# A nanobody against a RelE/StbE family toxin

The target is a type II toxin-antitoxin system mRNA interferase toxin of the RelE/StbE family, from Desulfuromonadia.

Target sequence: MAWKVEISNIAERQIRKLDRPIQKRILDWLDDRIDGCKDPRHFGEPLKGDRAGLWRYRIGPYRILCELQDGRLVVLALNVGHRREIYSRKIKK

Starting nanobody, numbered sequentially along the chain: QVQLQESGGGLVMTGGSLRLSCAVSGRTSLLKIVAWFRQAPGKEREFVSGMDWNSGSTYSADSVKDRFTISRDKTKNTVYLQMNSLKPEDTAVYYCAADRMADTSLIYLPDGYEYWGQGTQVTVSS

Computed backbone of the complex, before any changes:
Amino acid sequence: MAWKVEISNIAERQIRKLDRPIQKRILDWLDDRIDGCKDPRHFGEPLKGDRAGLWRYRIGPYRILCELQDGRLVVLALNVGHRREIYSRKIKK
Amino acid sequence: QVQLQESGGGLVMTGGSLRLSCAVSGRTSLLKIVAWFRQAPGKEREFVSGMDWNSGSTYSADSVKDRFTISRDKTKNTVYLQMNSLKPEDTAVYYCAADRMADTSLIYLPDGYEYWGQGTQVTVSS
Repeated sequence: MAWKVEISNIAERQIRKLDRPIQKRILDWLDDRIDGCKDPRHFGEPLKGDRAGLWRYRIGPYRILCELQDGRLVVLALNVGHRREIYSRKIKK
Repeated sequence: QVQLQESGGGLVMTGGSLRLSCAVSGRTSLLKIVAWFRQAPGKEREFVSGMDWNSGSTYSADSVKDRFTISRDKTKNTVYLQMNSLKPEDTAVYYCAADRMADTSLIYLPDGYEYWGQGTQVTVSS
């Protein structure tokens, strides 16, 4: 069973804002590691707290927040960004 | 991680037709756009026609839009360029190009494309 990678509209816009070499690095990582893999959980870590149920991948200083959709065998990238920026968009209390 | 291979070029008389093929292989899950460019001797590469991989929307340069049609076969990951009513000024090397993040507002710019084929020669004789 092989998983596929998909990129949300939000993640797509976030990637497009990055310099082209960084876009290539992120996209190559997803293509090489996640697309076609048997177990996408192997390459990442589950998130905790208010993001429980999501997974995170690390590519240098960049992070990809994903939803793993077992029923479709799809890793859906929801957010992509620098490790400091990707968490700053949550609503604060 | 994406390989592009053009075929179908050749010599054709003015007014004739050719169909170019671009076989797209490798890791295609993240592709956003595939396009044809051409380069005549001594000139820069110019946009011919392109297709949004997901929506199927097509775009063509004004100089070819009523003569050339881009299409694809989803089952074979192959993109075609049907060229009708060919003219000597269509003589060029035709390149297939693809990108995973191409902005459709900049579809005509060669610098926006990460992957390129080796090209296929089209020669239109009078």

Every structure and outcome described here is a computed prediction, and none has been measured in the laboratory.

## M101V

With M101V in place, the binder is predicted to outbind the starting design. In CDR3, Met101 lies against the target's Glu12, Ile15 and Leu27 and hydrogen-bonds to Arg16 through its backbone. The shorter, branched valine rests instead against target Arg16 and Gln23, where it may fit more snugly. This mutant becomes the parent sequence, on which further mutations are made and judged.

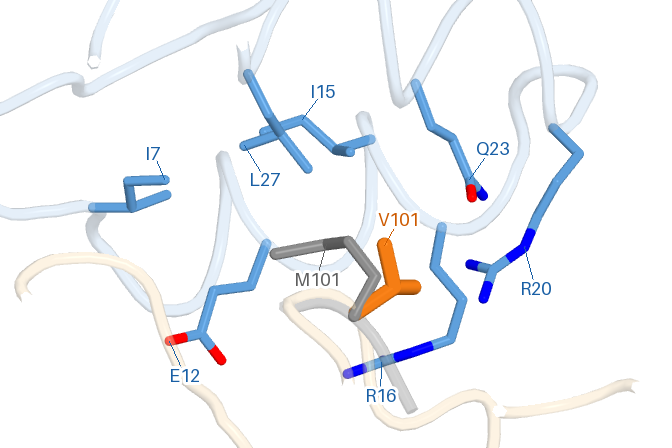
M101V near target Glu12, Ile15, Arg16, Gln23 and Leu27, with the old side chain gray, the new one orange and target residues blue. These views use one predicted model apiece and draw its polar contacts as dashes; the text follows the consensus of the predictions, so the two can differ.

## R27K/G112R

The R27K/G112R pair greatly increases predicted affinity. In CDR1, Lys27 keeps arginine's hydrogen bond to the backbone of target Asp35 and trades packing on Asp31 for a bond to its backbone. In CDR3, Arg112 gives up glycine's backbone bond to target Arg20 and brings a like charge near it, while binder Ala102 gains a backbone bond to Arg16. The contacts do not readily explain so large a gain. Both mutations join the parent sequence.

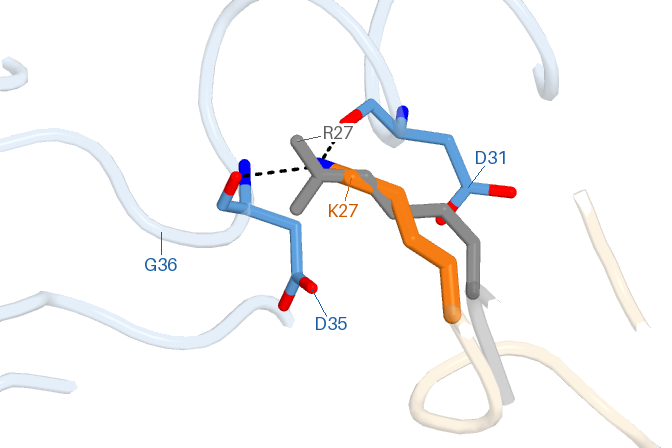
R27K near target Asp31, Asp35 and Gly36.

## K27Y/D99T

The computed verdict on K27Y/D99T is strongly destabilizing for binding. Tyr27 loses lysine's bonds to the target backbone, and Thr99 in CDR3 loses aspartate's salt bridge with target Arg20. Binder Asp111 takes over that bridge, but another, from binder Glu114 to target Lys24, disappears. Either mutation could be responsible, and neither is kept.

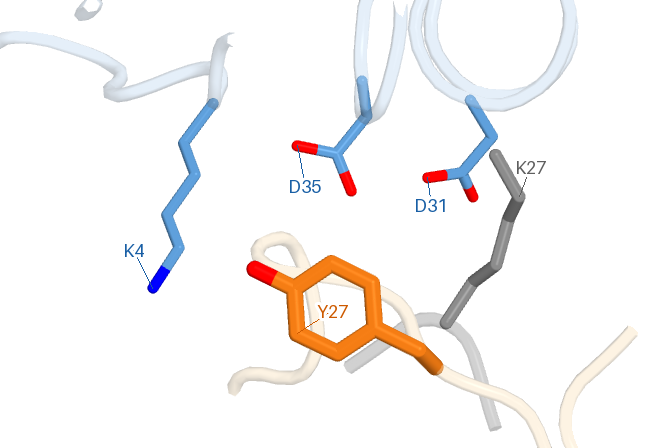
K27Y near target Lys4, Asp31 and Asp35.

## S29K

With S29K, the modelled binder underperforms the parent sequence. Ser29 in CDR1 hydrogen-bonds to target Asp35, whereas lysine only lies against Asp35 and Lys4. Losing the bond while approaching another positive charge probably accounts for the decline. Serine stays.

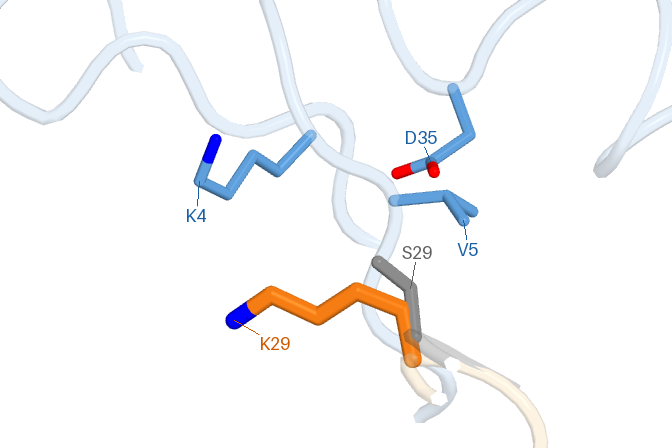
S29K near target Lys4, Val5 and Asp35.

## R112V

R112V sharply decreases predicted affinity and is dropped. Valine removes the like charge near target Arg20 and bonds to that residue through its backbone, which looks favorable. However, binder Arg100 and Ala102 lose their hydrogen bonds to target Leu27 and Arg16, respectively. Arg112 may act indirectly, perhaps by shaping CDR3.

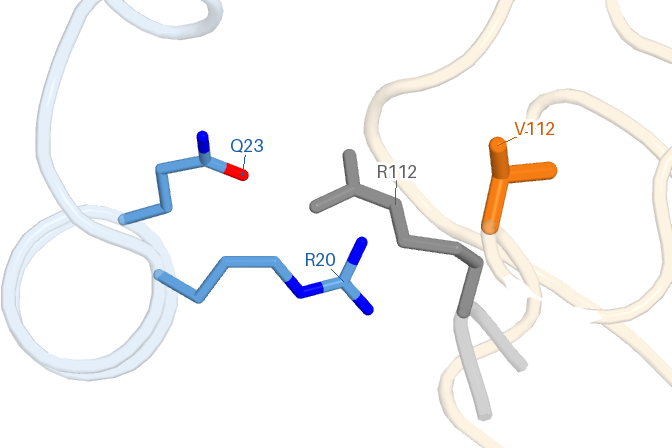
R112V near target Arg20 and Gln23.

## S29Y

S29Y is predicted to destabilize binding severely. Tyrosine exchanges serine's bond to target Asp35 for one to Asp31 and lies against Val5 and Asp35. Next door, binder Leu30 loses its hold on target Val5, Leu27 and Asp31, suggesting that the ring crowds out a more useful neighbor. The parent sequence stands.

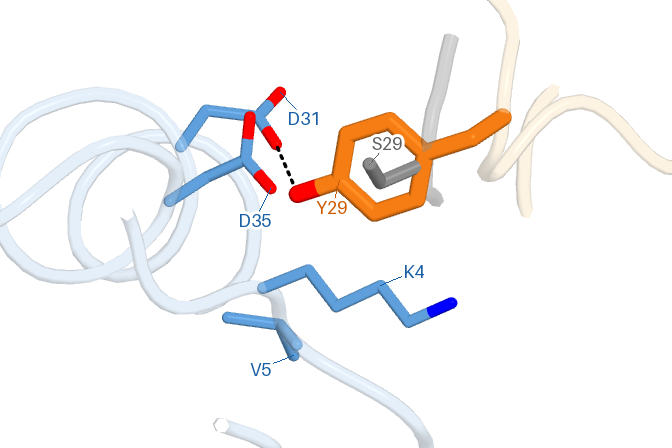
S29Y near target Val5, Asp31 and Asp35.

## K27R/Y113M

With K27R/Y113M, the binder appears in the model to fall far short of the parent sequence. Arg27 gains a salt bridge with target Asp32 but lacks lysine's bond to the Asp35 backbone. In CDR3, Met113 only grazes target Arg20, and the tyrosine it replaces has no lasting contact. Binder Arg100 and Ala102 again lose their hydrogen bonds. The two effects cannot be separated, and both mutations are discarded.

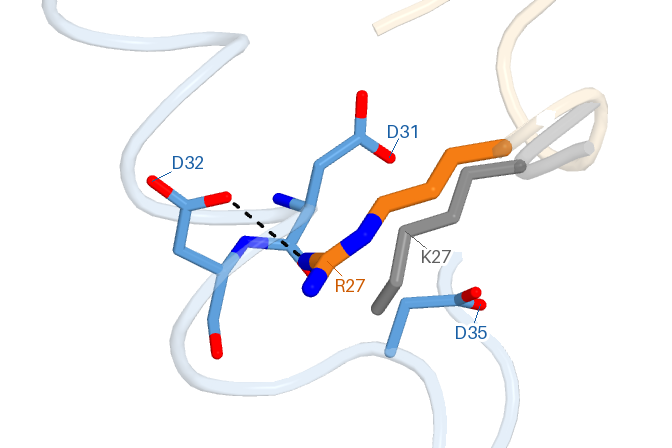
K27R near target Asp31, Asp32 and Asp35.

## V101T/A102G

V101T/A102G lowers the expected affinity by a wide margin. Thr101 still meets target Arg16, now with a backbone bond, but leaves Gln23. Gly102 loses alanine's backbone bond to Arg16, and binder Asp103 slips off the same residue. A more polar, more flexible loop may settle less well on this helix. Neither mutation is retained.

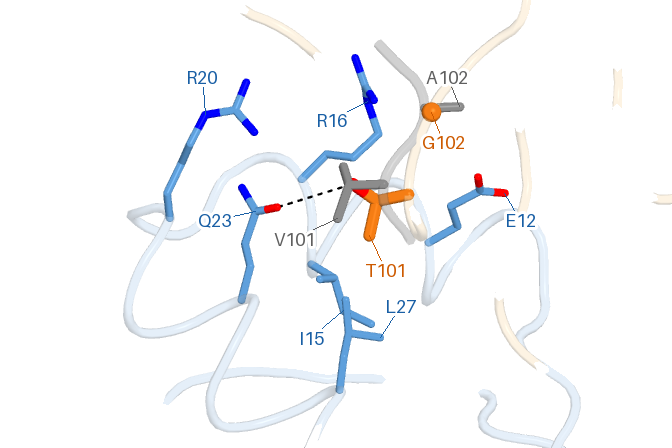
V101T/A102G near target Glu12, Arg16 and Gln23.

## K27T/D99W

The prediction for K27T/D99W is a major destabilization of binding. Thr27 touches target Asp31 without making lysine's backbone bonds, and Trp99 finds no stable contact to replace the salt bridge with target Arg20. Both positions lose charge and polar contacts, so the blame cannot be assigned. The parent sequence is unchanged.

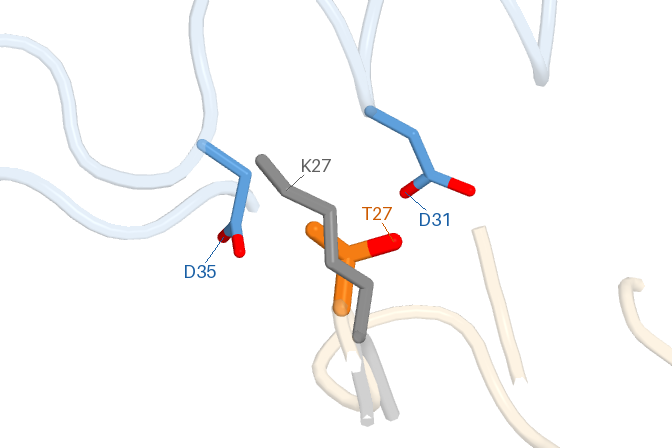
K27T near target Asp31 and Asp35.

## K27L/D103L

Carrying K27L/D103L, the binder is expected to bind far more weakly than the parent sequence. Leu27 has no side-chain donor for the target backbone and loses steady contact. Leu103 in CDR3 lies against target Arg16 as aspartate does, but without the complementary charge. The bridge from binder Asp99 to target Arg20 also breaks, and the pair is set aside.

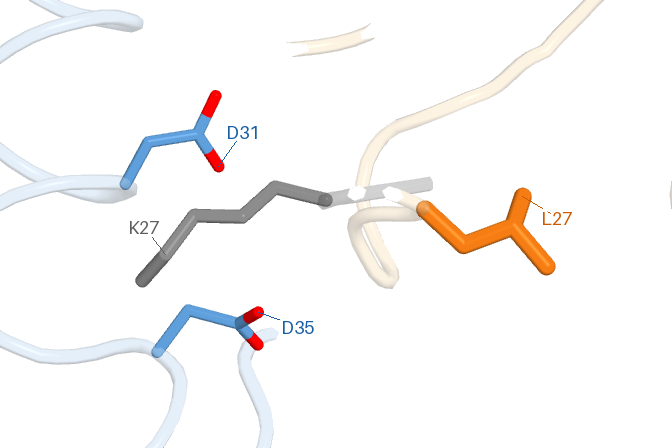
K27L near target Asp31 and Asp35.

## D99N

D99N decreases predicted affinity. Asparagine preserves aspartate's shape but removes its charge, and the salt bridge with target Arg20 vanishes, as does that between binder Glu114 and target Lys24. A new backbone bond from binder Asp111 to Arg20 apparently fails to compensate. This single mutation suggests that the negative charge itself matters, and Asp99 stays.

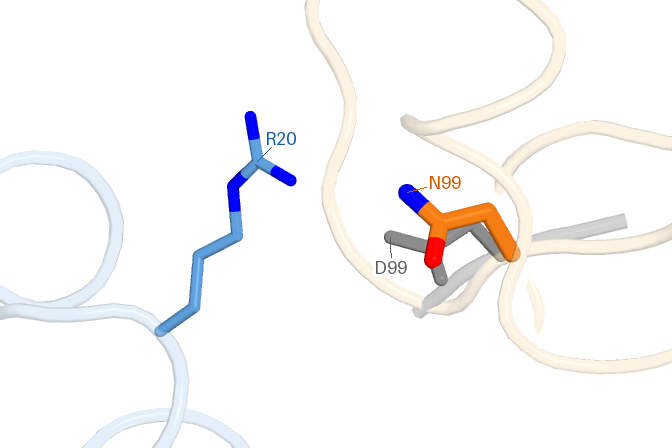
D99N near target Arg20.

## R100F/D103P

R100F/D103P is computed to be highly destabilizing for binding. In the parent sequence, CDR3's Arg100 forms salt bridges with target Asp28 and Asp31, rests on Leu27 and bonds to its backbone. Phenylalanine cannot supply those polar contacts, and proline may distort the loop where Asp103 meets target Arg16. These are inferences, since the mutant has no reliable modelled placement. It is not carried forward.

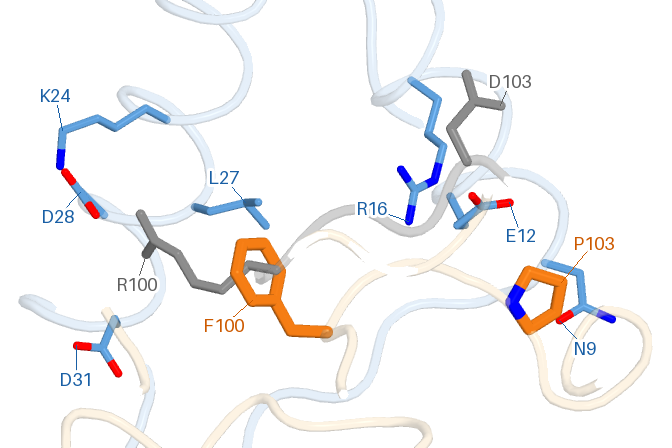
R100F/D103P near target Arg16, Leu27, Asp28 and Asp31.

## R112W

With R112W, predicted binding falls well below that of the parent sequence. Like valine, tryptophan removes the like charge and makes a backbone bond to target Arg20. The contacts do not explain the loss, but bulk alone seems no substitute for arginine, which is retained.

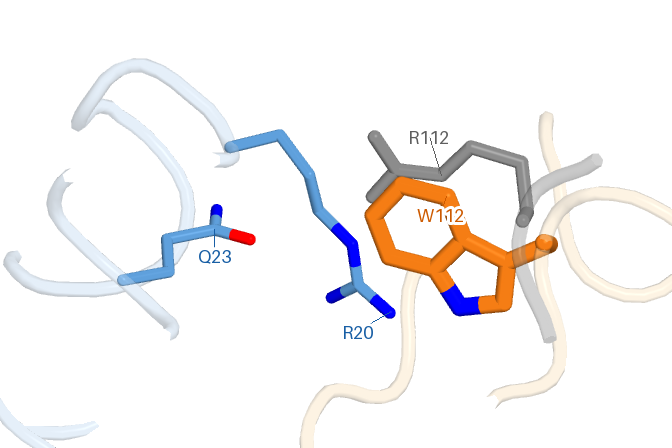
R112W near target Arg20 and Gln23.

## R100M/V101Y

R100M/V101Y cuts predicted affinity steeply and leaves the binder's position uncertain. Methionine offers much of arginine's length but no charge for target Asp28 and Asp31, and tyrosine may be too bulky for valine's place by target Arg16 and Gln23. This mutant again lacks Arg100, though again alongside another mutation. The parent sequence remains.

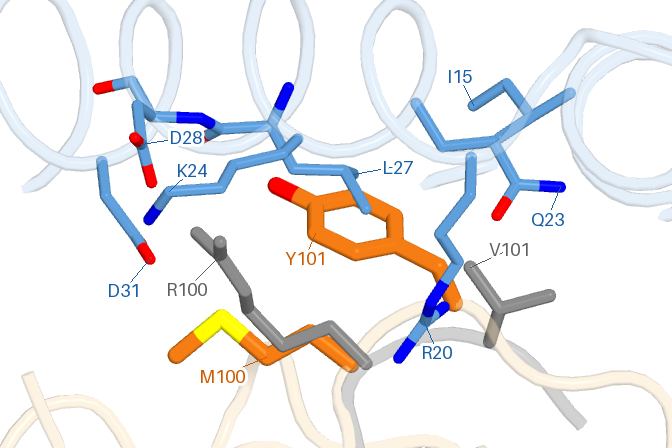
R100M/V101Y laid onto the parent sequence's pose, near target Gln23, Leu27, Asp28 and Asp31.

## L30W/D103W

The modelled effect of L30W/D103W is strongly destabilizing for binding. Binder Leu30, in CDR1, nestles against target Val5, Ile7, Leu27 and Asp31. Trp30 reaches the target's Leu30 and Asp35 and bonds to Asp31, but loses Ile7, while binder Ser29 loses its bond to Asp35. Trp103 lies against target Arg16 without aspartate's charge. Either ring may be too large, and neither is kept.

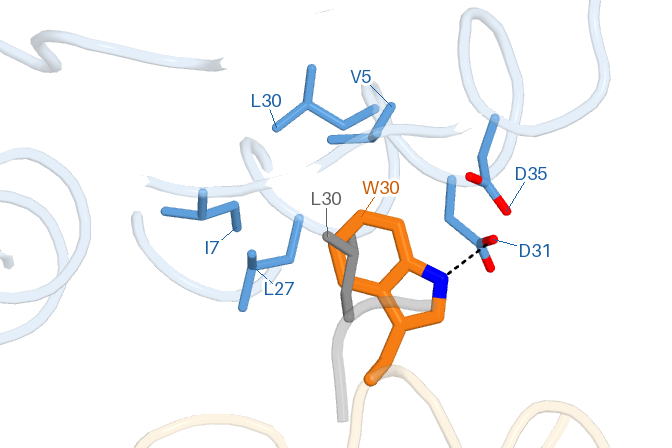
L30W near target Val5, Ile7, Leu27, Leu30, Asp31 and Asp35.

## L30R

With L30R, the binder is predicted to underperform the parent sequence badly. Arginine forms salt bridges with target Asp31 and Asp35 but abandons Ile7 and Leu27, and binder Ser29 loses its bond to Asp35. Exposed charge pairs probably repay less than covering this hydrophobic patch does. Leucine stays.

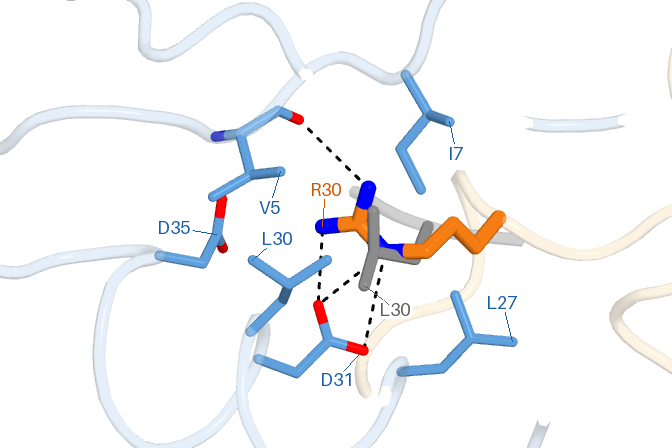
L30R near target Val5, Ile7, Leu27, Asp31 and Asp35.

## V101M/R112G

V101M/R112G greatly reduces computed affinity. Met101 returns to target Glu12, Ile15 and Leu27, and Gly112 only brushes target Arg20. Because this mutant is the starting design plus R27K, Lys27 alone evidently cannot deliver the gains made so far. Val101 and Arg112 are retained.

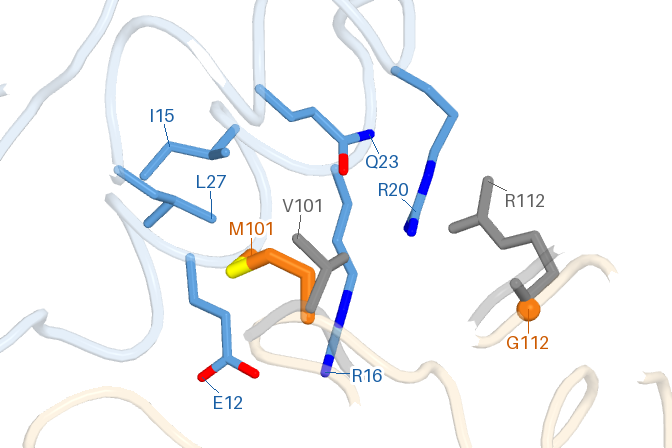
V101M/R112G near target Glu12, Ile15, Arg16, Arg20 and Leu27.

## S29Q/A102L

The predicted verdict on S29Q/A102L is stabilizing for binding. Gln29 replaces serine's bond to target Asp35 with one to the backbone of Val5, on a strand, and lies against Lys4 and Asp35. It may suit this spot by offering reach without lysine's charge or tyrosine's bulk. Leu102 keeps alanine's backbone bond to target Arg16, while binder Val101 leaves Gln23. The credit cannot be divided, and both mutations are carried forward.

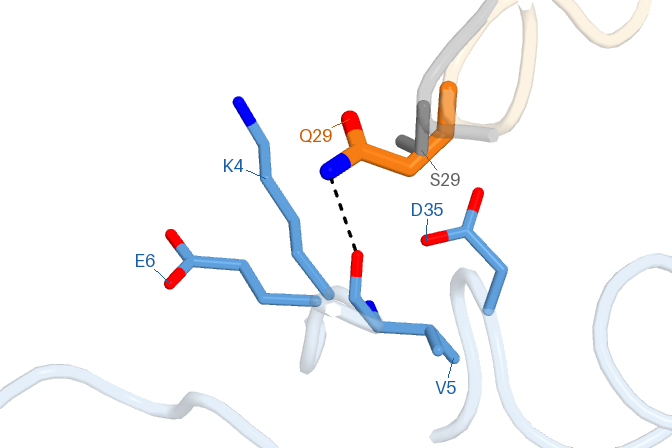
S29Q near target Lys4, Val5 and Asp35.

## The resulting design

The best design overall carries R27K/S29Q/M101V/A102L/G112R. Its interface is modelled with confidence, and it is predicted to bind far better than the starting nanobody.

Final sequence: QVQLQESGGGLVMTGGSLRLSCAVSGKTQLLKIVAWFRQAPGKEREFVSGMDWNSGSTYSADSVKDRFTISRDKTKNTVYLQMNSLKPEDTAVYYCAADRVLDTSLIYLPDRYEYWGQGTQVTVSS

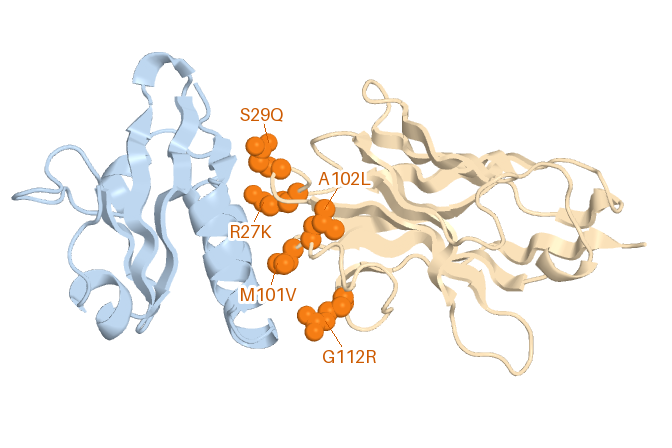
The final complex, with the target pale blue, the binder pale orange and side chains that differ from the start as orange spheres.

## What this target wants from a binder

The predictions favor a binder that covers a small hydrophobic patch and matches the charges around it. In CDR1, that means leucine at position 30 against target Val5, Ile7 and Leu27, and lysine at 32 paired with target Glu12. Lysine at 27 and glutamine at 29 supply hydrogen bonds to the target backbone, although neither is tested alone.

In CDR3, the predictions favor Asp99 opposite target Arg20 and a compact valine at 101, with Leu102 and Asp103 continuing along target Arg16. Binder Arg100 pairs with target Asp28 and Asp31, and binder Glu114 with target Lys24. Arginine is preferred at 112, for reasons its contacts do not reveal.

The predictions argue against arginine at binder position 30, lysine or tyrosine at 29, loss of the charge at 99, and hydrophobic replacements at 112. Replacing Lys27 or Arg100 also looks risky, though that evidence comes from double mutants. A new salt bridge or a larger side chain is a poor bargain when it costs the packing already in place.